Mutating a minibinder against Immunity protein 50

The starting design is an 83-residue minibinder that pairs two of its strands with strands of its target, Immunity protein 50 from Allokutzneria.

Target sequence: MRFVIASGTGIDPSGYLAQLPQLAAALPAGARAFAEAQGHYDLDGPRCVKDLVLSRVDFDSSETEVTLELRFRHRCGRHVENLLLRYYGVSGFMLESPEWSRYGPLLLDELLPHAHGCSHEIACQAGSLAVIAKDLSATWTASDCPHRDSALAQA

Starting design: MEKILEFAIGKFSIDLYESGDRQILFIVDPNGEEYIIDVEEAKNNGDLLLQFIFPPGKFLTTVDIYVDKNARITLRILFKALN

The predicted pose of the binder on its target:
């Protein structure tokens, strides 16, 4: 990440937020809307990506482009919604996670202008995820927390 | 084992399974060939472990899989449009 601090040493979006007014003009419309969304970098908010868990990665190839869907579920913290990120015109993808068994909860993300549209880097607790695409859209979908009310069958 | 991550590109798939401290990558290539990788046994110095290159179509797809000495899994995918 160039401006967001999201690692074991700290979590701080302030460097990115300082750059965002200048970056926004060069971002594709969907990426810009997501980066500028109210509460996106509110670490205590219900629509910050922090603490979501990646659950599914789906690529689809059409006649004209590659699309990617990333599905993130919440873990019954401050979220009440799951997140779907849909990327269009995908040219690159990288996923690095040394602790997949814990679903490497997300820290923060960073959207930057790129020659092919935008880059979206998402930091996890012990890894990272990056996408290069023409643009993206973000959808938050309400999801009840089944774990909060379920009996714990601790074997 | 519990499936903890599903990954798919058309007919290519990777499932990551976990039981205790073991992690297994279960890979099916576009021709239906299966690859089973015990992550602890596959650890190396971060060199490329496996590469899949899909046959020509509208996009050449390259999937690179790495497992380093700390059992860190890196997946890199490139899509190149063909003329």

The binder's first strand makes backbone hydrogen bonds with target V57 and F59, and its seventh runs along target S91 to S97. Nearby binder side chains reach a target loop at E63 to V66 and a target helix at W100 and S101. All structures and binding changes here are computed predictions, not experimental observations. Each candidate mutates the baseline, the best binder so far, and is compared with it.

Q: Binder F59, in the sixth strand, rests against target T64, E65 and V66. Does F to Y at position 59 enhance binding?

A: No, it reduces predicted binding, so F59 stays. The candidate cannot be placed reliably on the target, leaving the cost of the added hydroxyl unexplained.

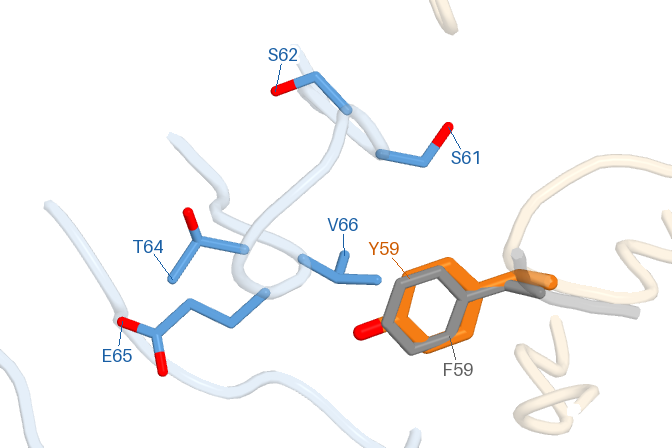
F to Y at position 59 near target T64, E65 and V66, with the old side chain gray, the new one orange and target residues blue. These views use one predicted model apiece and draw its polar contacts as dashes; the text counts only contacts that most of the models share.

Q: Binder F7, in the first strand, touches target V57, F59 and F93. Is binding lower or higher after F to I at position 7?

A: Higher, by prediction, and this becomes the baseline. I7 touches target V57 and W100; a smaller, branched side chain may fit this hydrophobic patch better.

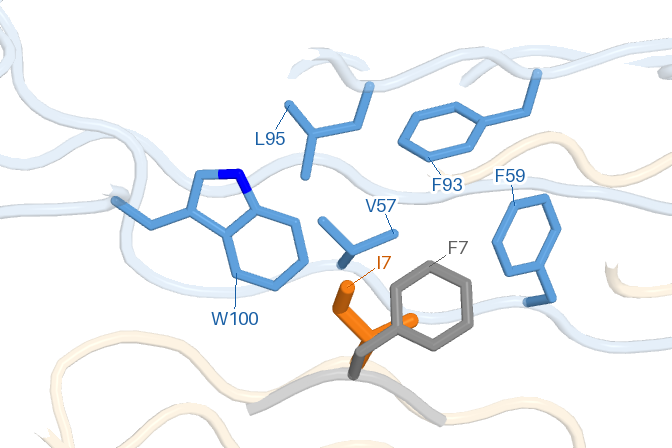
F to I at position 7, with target V57, F59, F93 and W100.

Q: Binder E6 forms a salt bridge with target R56 and a backbone bond with target V57. Tell me whether E to R at position 6 affects binding.

A: It doesn't appear to in the model, so E6 stays. The arginine puts like charges together, but the backbone bond survives and may matter more.

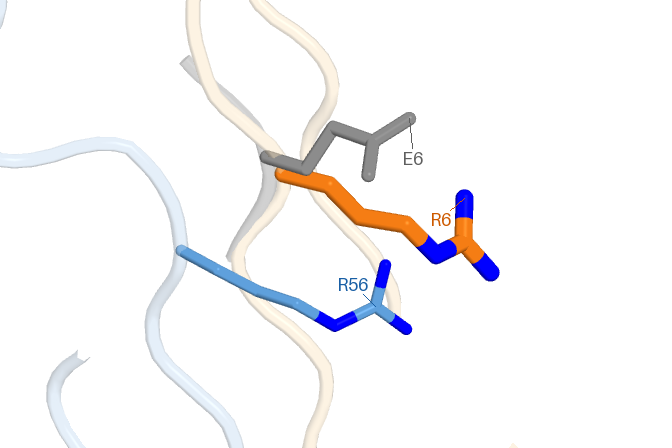
E to R at position 6, with target R56.

Q: Binder P56, in the fifth strand, has no consistent target contact. Does P to L at position 56 enhance binding?

A: Yes, predicted binding improves greatly, and the mutation is kept. L56 lies against target D60 and S61, while binder R72 gains a hydrogen bond to the backbone of target A126. Leucine probably helps by adding contact and restoring the backbone NH that proline lacks.

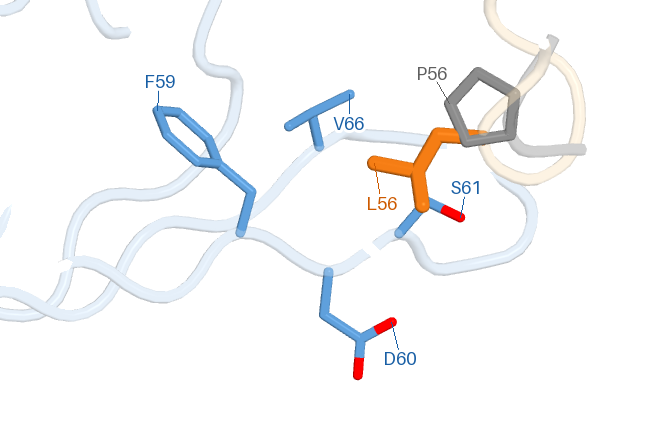
P to L at position 56, with target D60 and S61.

Q: Binder A8 pairs its backbone with target V57 and F59; binder L75 pairs with and leans on target L95. Is binding lower or higher after A to R at position 8 and L to I at position 75?

A: Higher, as modelled, and both are carried forward. The backbone bonds persist, but R8 approaches the like-charged target R56 and I75 loses the side-chain packing. These contacts don't explain the gain, and neither mutation can be credited alone.

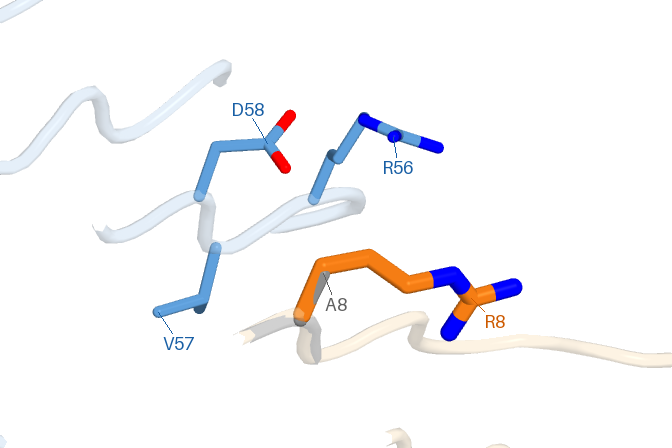
A to R at position 8, with target R56, V57 and D58.

Q: Binder R72 forms a salt bridge with target E96 and bonds to target A126; binder I73 pairs with target S97. Tell me whether R to W at position 72 with I to N at position 73 affects binding.

A: It seems to: predicted binding weakens, and both are dropped. W72 spreads over target E96 to P98 and G127, and N73 adds hydrogen bonds, but binder I4 and E18 lose contacts with the target helix. Those losses may outweigh the additions.

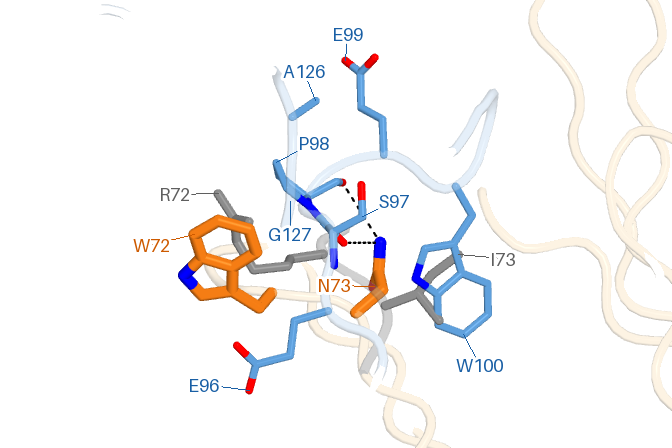
R to W at position 72 and I to N at position 73, with target E96 to W100 and G127.

Q: Binder I4, in the first strand, touches target W100. Does I to V at position 4 enhance binding?

A: No, predicted binding is essentially unaltered, and the baseline stands. Valine still reaches target W100, so the extra methyl group seems dispensable.

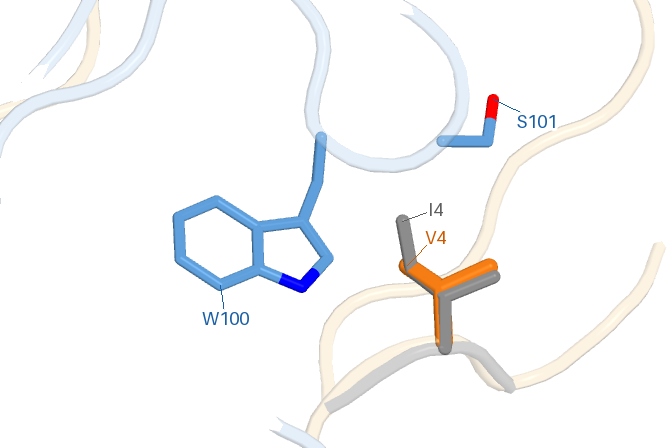
I to V at position 4, with target W100 and S101.

Q: Binder Q23, in the third strand, grazes target P98, E99 and W100. Is binding lower or higher after Q to R at position 23?

A: Much lower, by prediction, so Q23 stays. R23 brushes only target P98, and binder E18 loses its hydrogen bonds to target S101. The long, positive side chain may draw E18 away from the target.

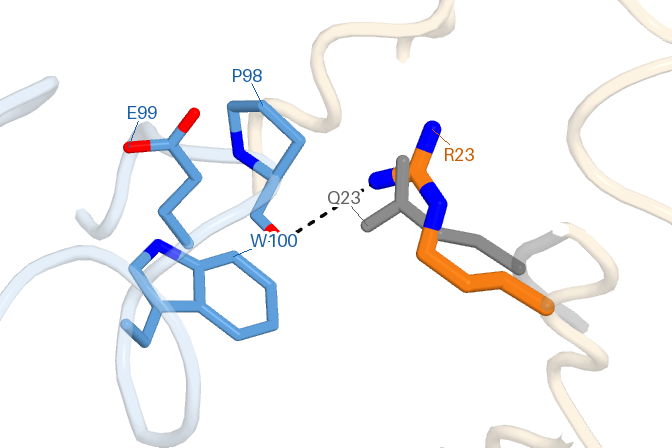
Q to R at position 23, with target P98, E99 and W100.

Q: Binder Q23 skirts target P98 to W100, and binder R72 engages target E96 and A126. Tell me whether Q to K at position 23 with R to H at position 72 affects binding.

A: It seems to: modelled binding weakens, and neither is kept. K23 meets target W100, while H72 trades the arginine's contacts for target P98. A positive charge at position 23 is again a suspect, though the two effects can't be separated.

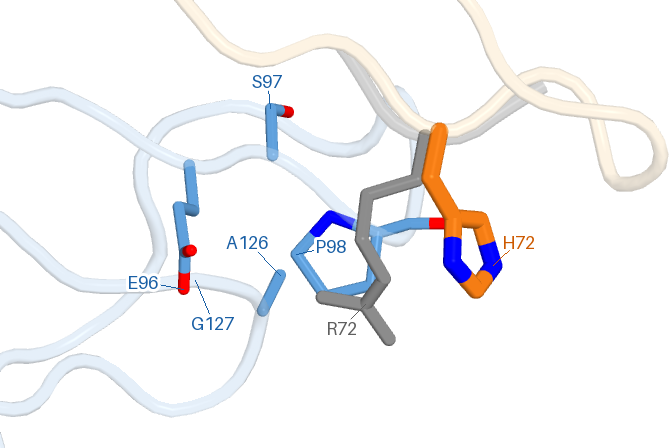
R to H at position 72, with target E96, P98 and A126.

Q: Binder A81, in the seventh strand, makes no lasting target contact. Does A to K at position 81 enhance binding?

A: No, computed binding is about the same, so A81 stays. Binder K58 gains a salt bridge with target E63, but K81 finds no steady partner, which probably limits its effect.

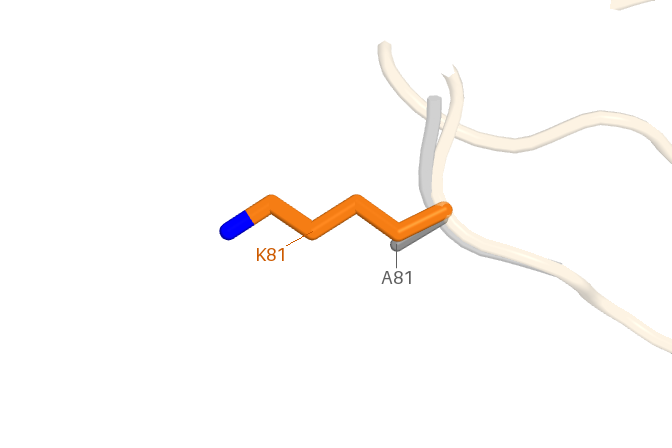
A to K at position 81, with no target residue close enough to draw.

Q: Binder R72 has its salt bridge to target E96 and hydrogen bond to target A126. Is binding lower or higher after R to L at position 72?

A: Neither; the prediction is essentially the same, and R72 stays. Leucine rests on target E96 and P98, so packing may make up for the lost polar bonds.

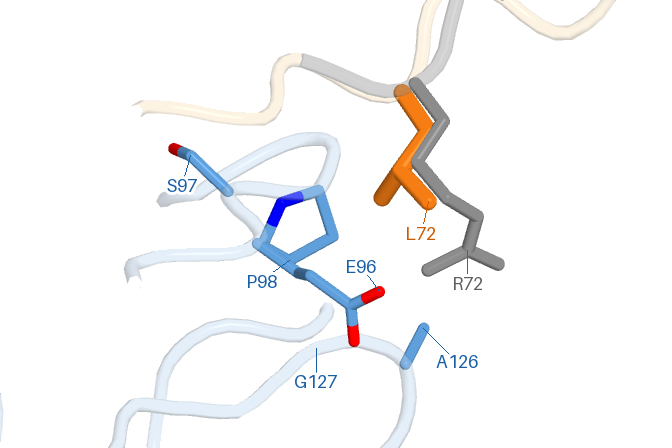
R to L at position 72, with target E96, P98 and A126.

Q: Binder E6 bonds with target S55, R56 and V57, binder G10 grazes target F59 from a loop, and binder R72 holds target E96 and A126. Tell me whether combining E to L at position 6, G to W at position 10 and R to Y at position 72 affects binding.

A: It seems to: predicted binding weakens sharply, and all are dropped. L6 keeps only the bond to target V57, W10 adds little contact, and Y72 bonds to target E96 but not A126. Looser pairing of the first strand may contribute, but no single mutation can be blamed.

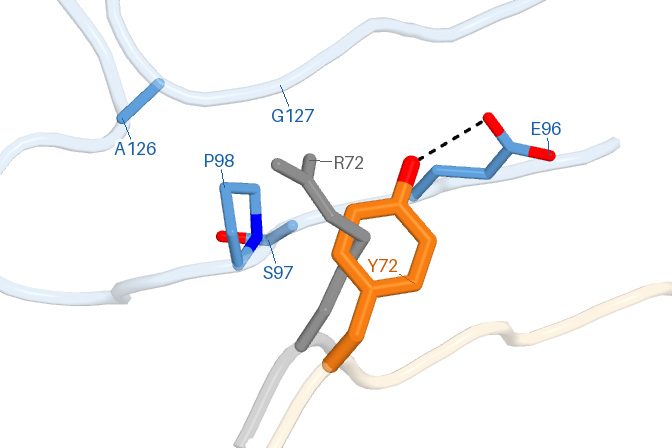
R to Y at position 72, with target E96, P98 and A126.

Q: Binder I4 touches target W100, while binder G20 (in a loop) and V67 (sixth strand) lack stable contacts. Do I to V at position 4, G to E at position 20 and V to I at position 67 together enhance binding?

A: Yes, they enhance predicted binding and form the new baseline. V4 keeps its contact, I67 gains none, and E20 brushes target E99, which binder E18 and Q23 now lie against. The valine was neutral alone, so the gain probably involves the other mutations.

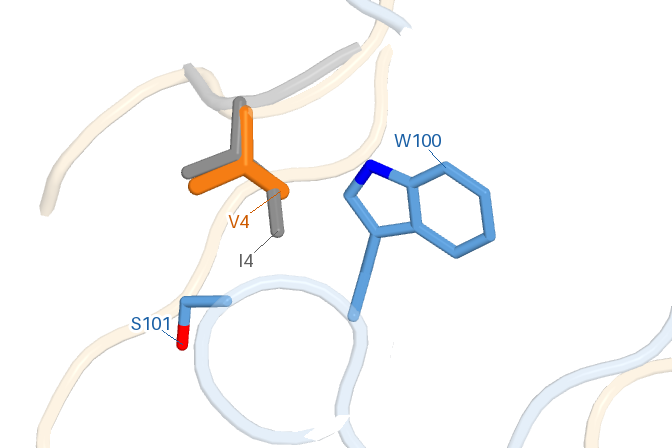
I to V at position 4, with target W100 and S101.

Q: Binder E18, in the second strand, sits against target E99 and hydrogen-bonds to target W100 and S101. Is binding lower or higher after E to R at position 18?

A: Lower, as computed, so E18 stays. R18 merely touches target S101. The lost hydrogen bonds apparently matter more than relieving the repulsion from target E99.

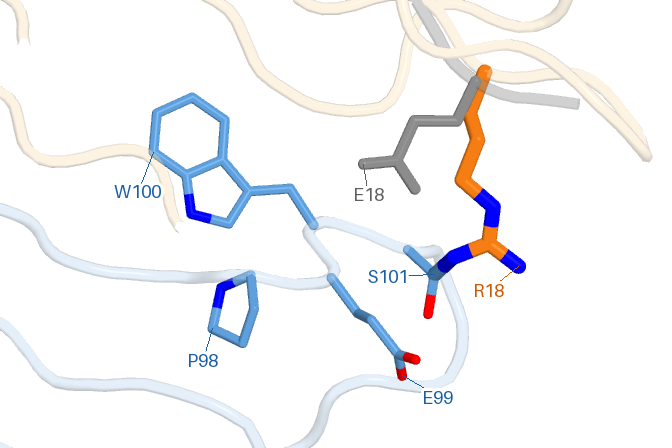
E to R at position 18, with target E99, W100 and S101.

Q: Binder loop residues G10 and K58 lightly touch target F59 and E63, respectively. Tell me whether G to Y at position 10 with K to N at position 58 affects binding.

A: It doesn't appear to in the prediction, and neither is kept. Y10 hardly engages the target. N58 bonds to the backbone of target E63, perhaps offset by binder L56 losing contact with target D60.

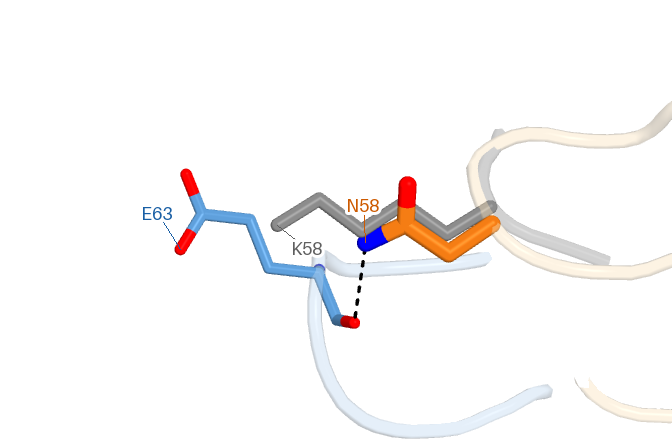
K to N at position 58, with target E63.

Q: Binder E6 bonds with target S55 to V57, and binder E18 with target W100 and S101. Does E to R at position 6 with E to D at position 18 enhance binding?

A: No, it reduces predicted binding, and the baseline stands. R6 retains only the bond to target V57, and D18 loses the helix bonds, touching target R102 instead. Since R6 was neutral on an earlier baseline, aspartate's shorter reach is the likelier cause.

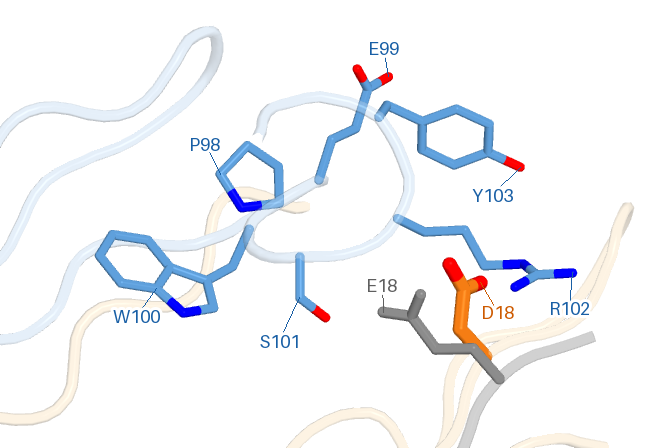
E to D at position 18, with target W100, S101 and R102.

The best design carries V4, I7, R8, E20, L56, I67 and I75. It has a confidently modelled interface and is predicted to bind far better than the start.

Final design: MEKVLEIRIGKFSIDLYESEDRQILFIVDPNGEEYIIDVEEAKNNGDLLLQFIFPLGKFLTTVDIYIDKNARITIRILFKALN

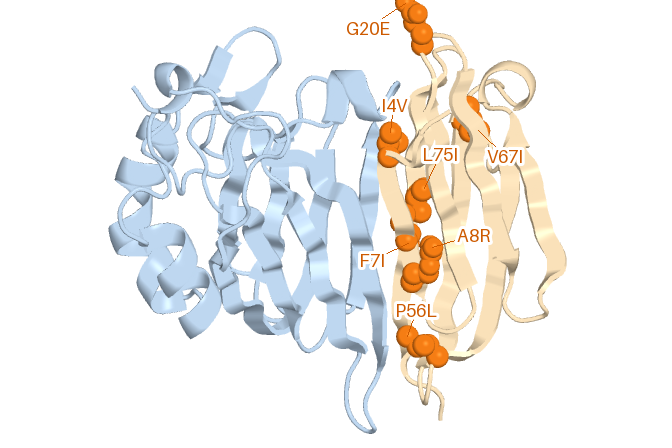
The final complex, with the target pale blue, the binder pale orange and side chains that differ from the start as orange spheres.

The predictions favor a binder that pairs two strands with the target, through binder positions 6 and 8 and positions 73, 75, 77 and 79. Hydrophobic side chains support this pairing: binder V4, L5 and L16 on target W100, I7 on target V57, and I9, I77 and F79 on target F59. They also favor leucine over proline at binder position 56, phenylalanine at 59, and a glutamate at 18 that reaches the target helix. Binder position 72 accepts arginine or leucine.

The predictions argue against a positive side chain at binder position 23, arginine and probably aspartate at 18, and tyrosine at 59. Aromatic residues at 72 appear only in weaker candidates, though always alongside other mutations.